User: A glutamine sits among isoleucines and valines on the strands of my target, a ribosomal-protein-alanine N-acetyltransferase from an unclassified Oribacterium. I have a 67-residue minibinder designed against that surface.

Target, possibly one domain of the protein: MIKNLFPIIPRIENDGIVLDRITQKDAEDLKDFVSSSAVYEYEPTFLFEKKYDDVTYVIDHLYDECLESSLILGIYVDDKFAGIAEFYGFSDRIHKVSIGFRLSEKYWGRGIGTRAVKAMIDYLETQTNIEIIQASTLPENNRSARVLEKLGFTPVVKNSDEDWGFGGLTPTDKWIL

Starting binder: SVREQMLAYLDQEIEKVGGDPEVVRRRDELAAYYDANPGLTNSQAYELALEVLLAIHRTAPAQEAAQ

A model of the two together, with the target as the first chain:
């Protein structure tokens, strides 16, 4: 489970990027972030930060209720909230975890996604027993695909039908590092 | 199909470890299992292939260095 993979909520630093706990100091930025249609255009509908309308409640439960199924960290650039890094889908049997990320639109095209995902990979490889790192993307999500390609992920499956919460099955590309 | 794509990916990964006979056997057993079980979902097929991938990752044995 995610709790066993992350017995202590980590603070991860890499190349000017910090991944750290989201706290109530981020409430205003998180509220704006979860309201952006651009940020969530290629994301599932069932993400924890969108589960409740009250972001204070969301933040209060990120590291208890949400932690049963995922670990969500804030992505910070110059101490400003820039987005979310997420670990999910942990399988202890095959030492696998899935990763995702999403950035506020004003941070796109600046290499921040690549630096954030590299920080996640480096942590998983040096601080955990994970052997398989997976990501899933909608085929249209070219920004995320480019990040995964730069970091050496292999596109192993095209058009796997999966439930993203859009009222049916959605073609999904799957990537392995 | 997911099955075909994962088998192709596993073949590439097996080549990287020199075609180790044990992982080749596991890959062939997976292909036979796919043929015997046409009702597998894409998710089930994918997860079964990840088990073979884990075996590939663990196949760099210290015993090859024992010569």
């Amino acid at each position: 489970m995610i709790k066993n993979l992350f017995p202590i909520i980590p603070r991860i630093e890499n190349d000017g990027i910090v991944l750290d706990r989201i706290t109530q100091k981020d409430a205003e930025d998180l509220k704006d972030f979860v309201s952006s249609s651009a940020v969530y255009e290629y994301e599932p509908t069932f993400l924890f930060e969108k589960k409740y309308d009250d972001v204070t409640y969301v933040i209060d439960h990120l590291y208890d209720e949400c932690l049963e199924s995922s670990l969500i960290l804030g992505i910070y650039v110059d101490d400003k909230f820039a987005g979310i890094a997420e670990f999910y889908g942990f399988s202890d049997r095959i030492h696998k975890v899935s990763i995702g990320f999403r950035l506020s639109e004003k941070y796109w095209g600046r290499g921040i996604g690549t630096r954030a995902v590299k920080a996640m990979i480096d942590y998983l490889e040096t601080q955990t027993n994970i052997e398989i790192i997976q990501a899933s993307t909608l085929p249209e999500n070219n920004r995320s695909a480019r990040v995964l390609e730069k970091l050496g992920f292999t596109p192993v499956v095209k058009n796997s039908d999966e439930d993203w919460g859009f009222g049916g099955l959605t073609p999904t590309d799957k990537w392995i590092l | 199909s997911v099955r075909e794509q994962m088998l192709a990916y596993l073949d590439q990964e097996i080549e990287k470890v020199g075609g180790d006979p044990e992982v080749v056997r596991r890959r062939d057993e997976l292909a036979a299992y796919y043929d015997a079980n046409p009702g597998l979902t894409n998710s089930q097929a994918y997860e079964l292939a990840l088990e073979v991938l884990l075996a590939i990752h663990r196949t760099a044995p210290a015993q090859e260095a024992a010569q």

How do they fit together?

Reply: The structures and binding effects here are all computed from modelled interfaces, not measured. That glutamine is the target's Q134, which hydrogen-bonds to Y46 in the binder's third helix. This helix also covers the target's I94, I132 and I176 and forms salt bridges with R93, K96 and E131. The binder's first helix lies along target residues T154 to S160.

User: The first mutation is H to K at position 57, where the binder's histidine hydrogen-bonds to the backbone of the target's E131. Is affinity likely to rise or fall?

Reply: It is predicted to rise, and this mutant becomes the baseline. K57 lies against the target's I132 and hydrogen-bonds to the backbone of L177. Lysine's long, flexible chain probably lets it cover the isoleucine while its charged tip reaches the end of the target chain.

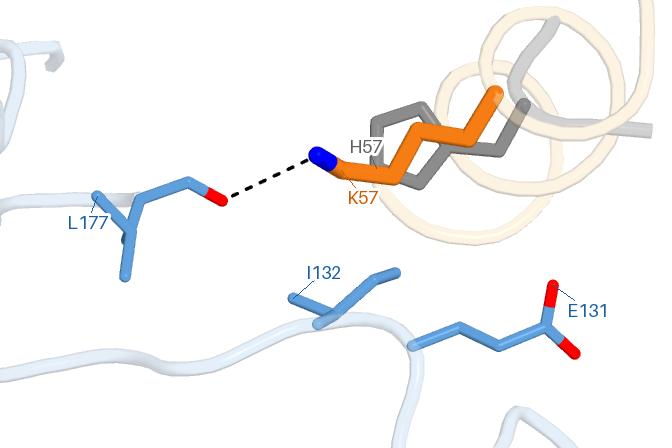
H to K at position 57 beside the target's E131, I132 and L177, with the old side chain gray, the new one orange and target residues blue. In every panel, a dashed line is a polar contact in that particular model; the text goes by what most predictions agree on, which may be fewer bonds.

User: Next are M to L at position 6, Y to M at 9 and N to R at 42. M6 touches the target's V156 and V157, Y9 covers T154, V156 and I176, and N42 grazes S160 and D161. Where does this land against the baseline?

Reply: Far below it in predicted binding. L6 keeps only V157 and M9 only V156, while R42 gains a hydrogen bond to the backbone of D161. Thinner coverage of the strands is a plausible cause, though no single mutation can be blamed.

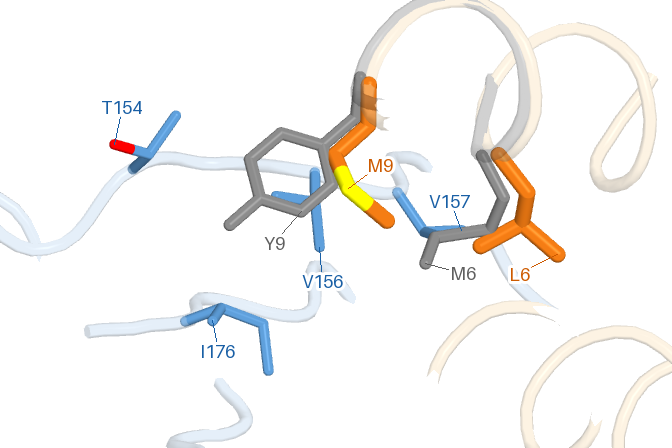
Y to M at position 9 and M to L at 6, with the target's T154, V156, V157 and I176.

User: L53 rests on the target's I132 and I176. After L to W at position 53, does the binder attach better?

Reply: No, the prediction is about as before, so the leucine stays. W53 keeps both isoleucines and adds L177, but the binder's K57 loses I132 and its R58 loses a hydrogen bond to the target's H95. The larger ring seems to fit, with gains and losses cancelling.

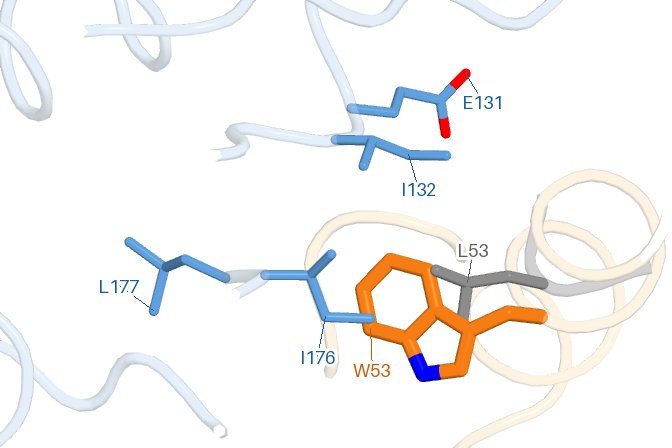
L to W at position 53, with the target's E131, I132, I176 and L177.

User: Besides bonding to Q134, Y46 packs against it and the target's V157, K174 and I176. Does Y to R at position 46 improve binding?

Reply: No, predicted binding is far worse. The mutant has no reliably placed complex, so there are no new contacts to describe. Arginine presumably suits the spot poorly because it removes an aromatic ring and brings positive charge near K174.

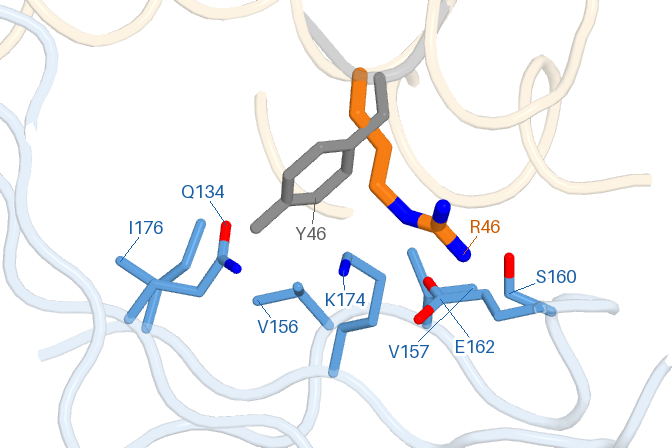
Y to R at position 46, laid onto the earlier design's pose, with target residues including Q134, V157, K174 and I176.

User: Now take D to E at position 20, A to Q at 45 and E to A at 47. Only E47 has a steady contact, a salt bridge to the target's K96. Should affinity rise or fall?

Reply: Likely neither; it is predicted to hold, and the baseline is unchanged. None of the new residues engages the target steadily. The K96 bridge therefore looks dispensable, perhaps because water competes well for surface charges.

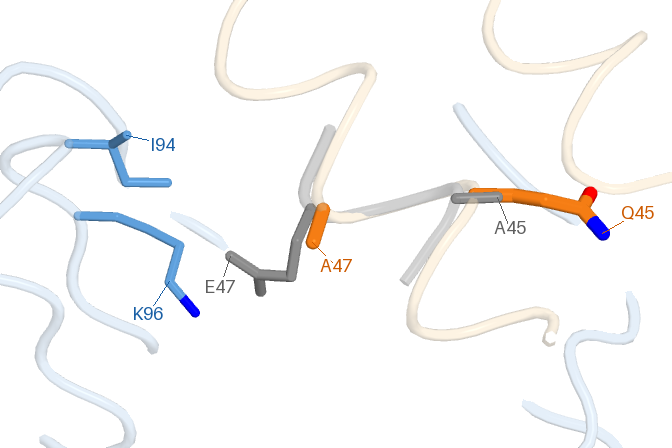
E to A at position 47 and A to Q at 45, with the target's I94 and K96.

User: E51 leans on the target's R93 and forms a salt bridge with it. Where does E to D at position 51 place the binder?

Reply: On par with the baseline in the predictions, so it is not adopted. The shorter aspartate keeps the bridge and loses the packing, which suggests that this packing adds little.

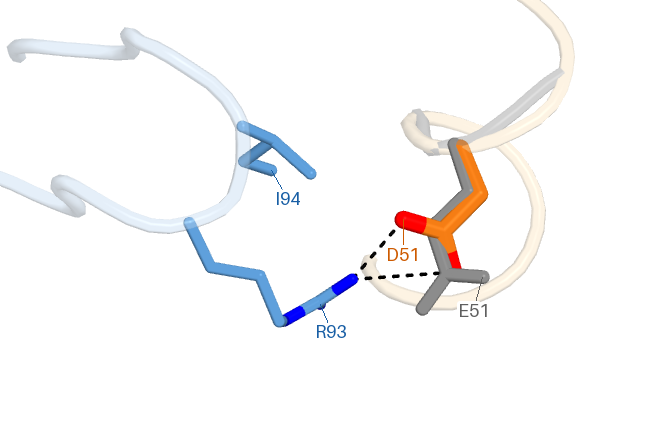
E to D at position 51, with the target's R93 and I94.

User: What about A to V at position 8, D to E at 20 and P to A at 61? None of these has a steady target contact. Does the binder attach better?

Reply: Yes, it is predicted to attach better, and all three join K57 in the baseline. The new residues make no steady contacts either, so the interface does not explain the gain. Replacing a proline could steady the third helix, but that is a guess, and the credit belongs to the set.

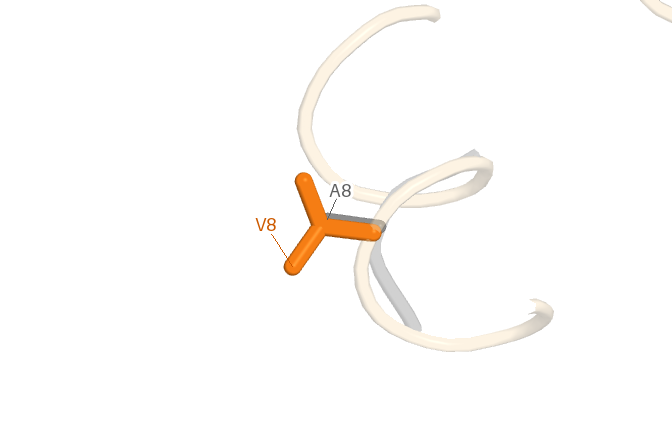
A to V at position 8, with no target residue close enough to be drawn.

User: Next come A to V at position 45, E to D at 47 and K to R at 57. A45 has no steady contact, E47 pairs with the target's K96, and K57 touches I132 and L177. Does binding go up?

Reply: No, modelled binding stays about the same, and the baseline stands. V45 stays out of the interface and D47 only brushes I94 and K96. R57 gives up I132 but hydrogen-bonds to the backbones of both E131 and L177, so another long, positive side chain appears able to serve here.

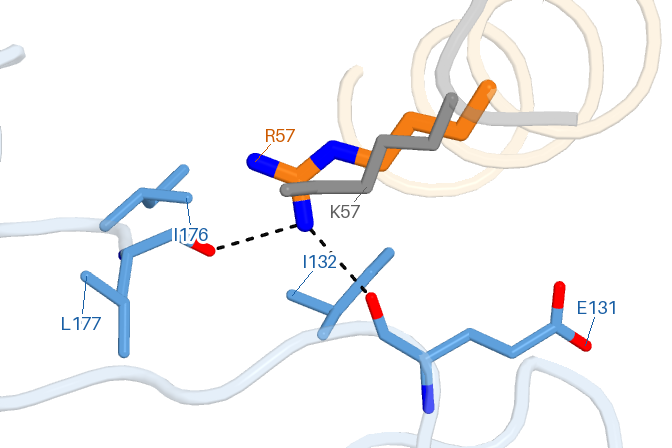
K to R at position 57, with the target's E131, I132, I176 and L177.

User: Consider L to A at position 50, K to S at 57 and R to H at 58. L50 sits on the target's I94 and K96, K57 reaches I132 and L177, and R58 packs and pairs with E131. Is a gain or a loss likely?

Reply: A large loss is predicted. A50 hardly reaches I94 and I132, S57 has no steady contact, and H58 makes only a hydrogen bond to E131. The binder's Y9 also loses I176. Shortening three side chains together probably leaves too little of the helix touching the target.

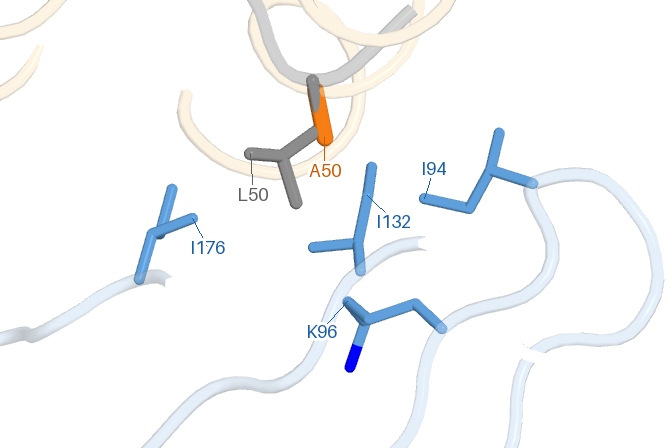
L to A at position 50, with the target's I94, K96, I132 and I176.

User: Now E to T at position 51, L to N at 53 and K to Y at 57. The old residues meet the target's R93, its I132 and I176, and its I132 and L177, respectively. Where does this mutant fall?

Reply: Below the baseline in predicted affinity. Y57 packs against E131, I132 and L177 and keeps the backbone hydrogen bond, but T51 loses the salt bridge and N53 loses I176. A polar asparagine on a hydrophobic patch may be costly, as may the lost charges; these effects cannot be separated.

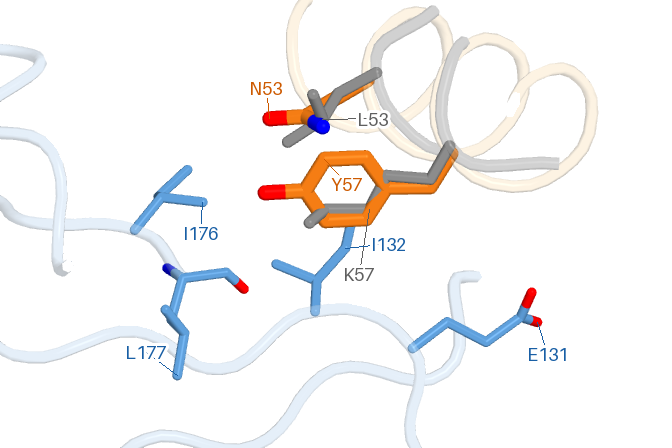
K to Y at position 57 and L to N at 53, with the target's E131, I132, I176 and L177.

User: Suppose the only mutation is K to E at position 57, replacing the lysine that touches the target's I132 and L177. Is attachment any better?

Reply: No, it is expected to attach far less well. E57 only skims E131, I132 and L177, and the binder's Y9 loses I176. Glutamate cannot donate a hydrogen bond to a backbone carbonyl, and it is probably repelled by E131 and possibly by the chain's terminal carboxylate.

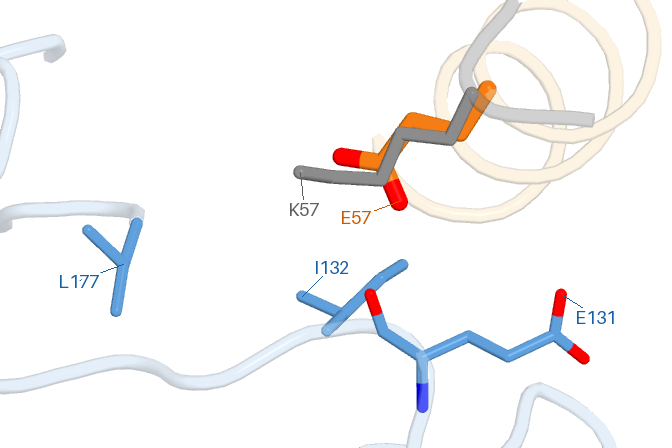
K to E at position 57, with the target's E131, I132 and L177.

User: Q5 lies against the target's V157 and hydrogen-bonds to the backbone of K158. Does Q to E at position 5 strengthen binding?

Reply: No, predicted binding is about the same, and Q5 stays. E5 makes both contacts, probably because it has a similar shape and can also accept a hydrogen bond.

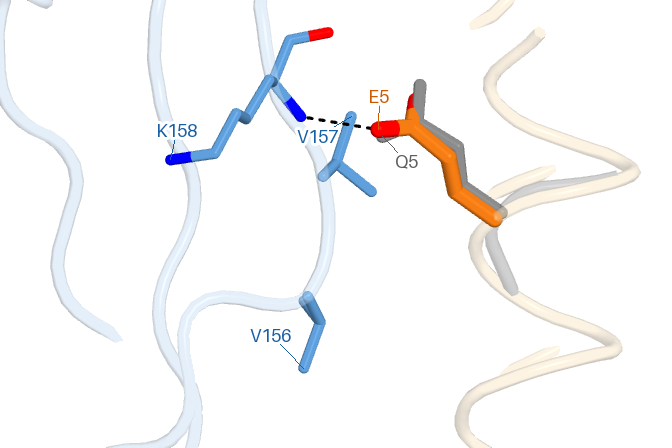
Q to E at position 5, with the target's V156, V157 and K158.

User: V2 rests on the target's V157 and S160. Is V to A at position 2 likely to gain or lose affinity?

Reply: Neither; affinity probably holds, leaving the baseline as it is. A2 is barely in reach of those residues, which suggests that packing at this tip of the helix contributes little.

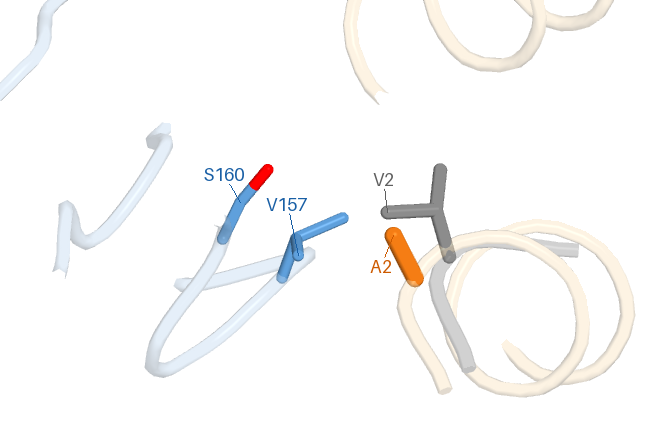
V to A at position 2, with the target's V157 and S160.

User: How does E to D at position 47 compare on its own? That is the glutamate bridging to the target's K96.

Reply: It is predicted to be level with the baseline and is not kept. D47 has no steady contact, so this mutation isolates the loss of the bridge and supports the idea that it is optional.

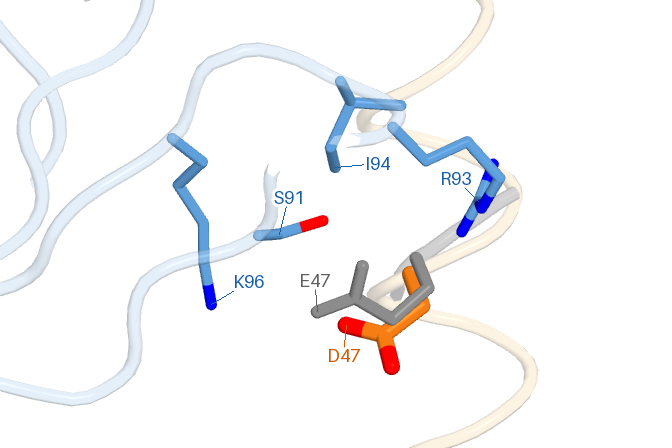
E to D at position 47, with the target's S91, R93, I94 and K96.

User: Take Y to K at position 9, L to K at 50 and L to V at 54. Y9 covers the target's T154, V156 and I176, L50 meets I94 and K96, and L54 meets I94 and E131. Does the binder hold on better?

Reply: No, it is predicted to attach far less well, and the modelling finds no dependable binding arrangement. Two lysines replace side chains that covered hydrophobic surface, one next to K96, and valine shortens a third. Any or all of these could be responsible.

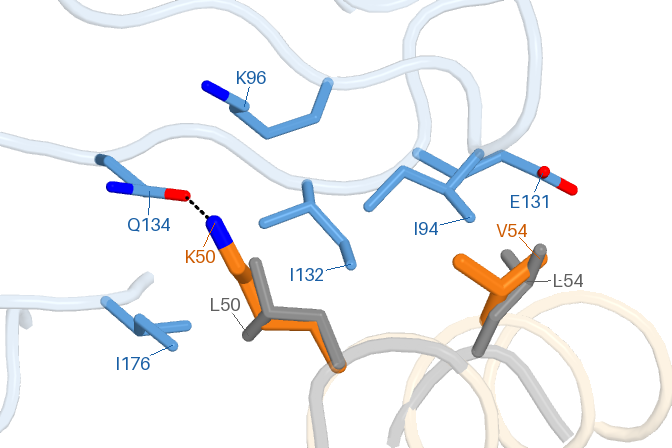
L to K at position 50 and L to V at 54, with target residues including I94, K96, E131 and I132.

User: Next are E to D at position 51, L to F at 53 and R to K at 58. Their target partners are R93, the I132 and I176 pair, and E131, respectively. Does binding improve?

Reply: No, computed binding is worse. D51 keeps its bridge and F53 both isoleucines, but K58 has no steady contact. The binder's K57 also leaves I132 and L177 for the backbone of E131. Since D51 alone is neutral, the other two mutations are the likelier causes, perhaps through this rearrangement around E131.

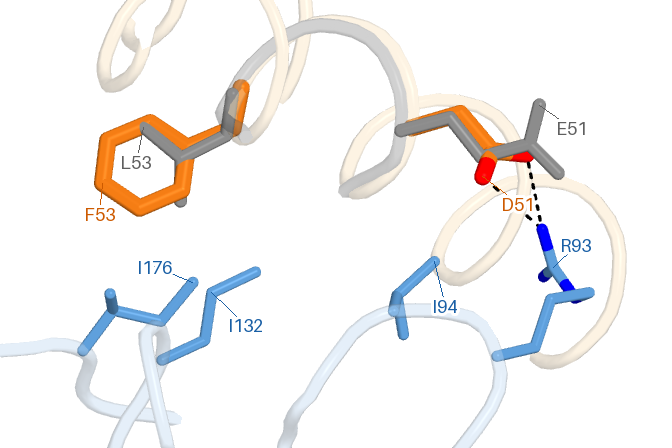
L to F at position 53 and E to D at 51, with the target's R93, I94, I132 and I176.

User: What of V to L at position 2, E to H at 47 and R to H at 58? V2 touches the target's V157 and S160, while E47 and R58 pair with K96 and E131. Gain or loss?

Reply: Likely neither; predicted affinity holds, so the baseline remains. L2 keeps V157, H47 grazes I94 and K96, and H58 hydrogen-bonds to E131. The binder's Y46 loses V157 and its K57 loses the L177 bond, so neither contact seems essential alone. A hydrogen bond from position 58 may be enough.

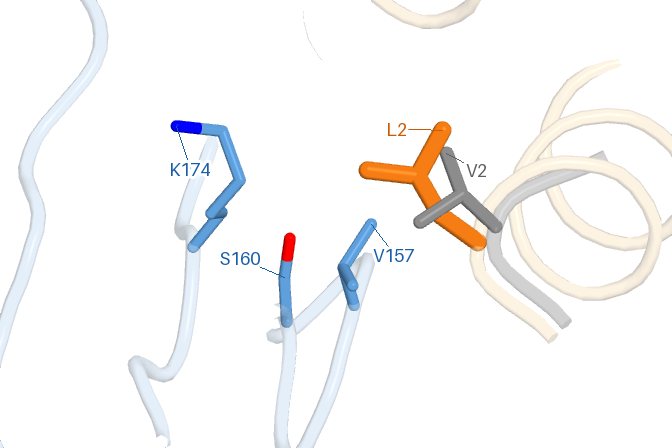
V to L at position 2, with the target's V157, S160 and K174.

User: In the baseline, Y46 hydrogen-bonds to the target's Q134 and packs on Q134, V157 and K174. Where does Y to H at position 46 land?

Reply: Below the baseline, by prediction. H46 keeps the hydrogen bond but packs only against K174. The bond alone appears insufficient, and tyrosine's larger ring probably matters for covering the surface around it.

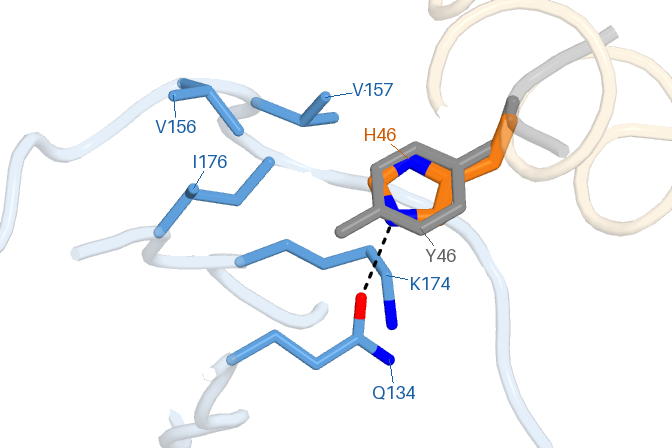
Y to H at position 46, with the target's Q134, V156, V157, K174 and I176.

User: Which design comes out best overall, and what does this target want?

Reply: The best carries H to K at position 57, A to V at 8, D to E at 20 and P to A at 61. It is predicted to bind far better than the start, with a confidently modelled interface.

Its sequence is: SVREQMLVYLDQEIEKVGGEPEVVRRRDELAAYYDANPGLTNSQAYELALEVLLAIKRTAAAQEAAQ

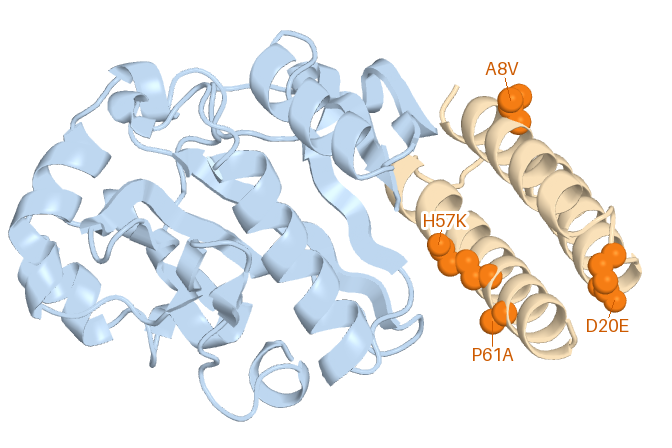
The whole final complex, with the target pale blue, the binder pale orange and side chains that differ from the start as orange spheres.

The clearest predicted preferences are for tyrosine at binder position 46, both bonding to and covering the target's Q134, and a long, positive side chain at 57, near I132 and L177. Lysine is favored there, and arginine seems tolerated. Position 53 accepts leucine or tryptophan over I132 and I176.

The predictions also favor keeping M6 and Y9 on the strands, L50 and L54 on I94, and a residue at 58 that can bond to E131, although that evidence comes from combined mutations. Positions 2 and 47 are forgiving, 5 accepts glutamate, and 51 takes either acid opposite R93. They argue against arginine or histidine at 46, glutamate at 57, and shrinking or charging several of the hydrophobic contact residues at once.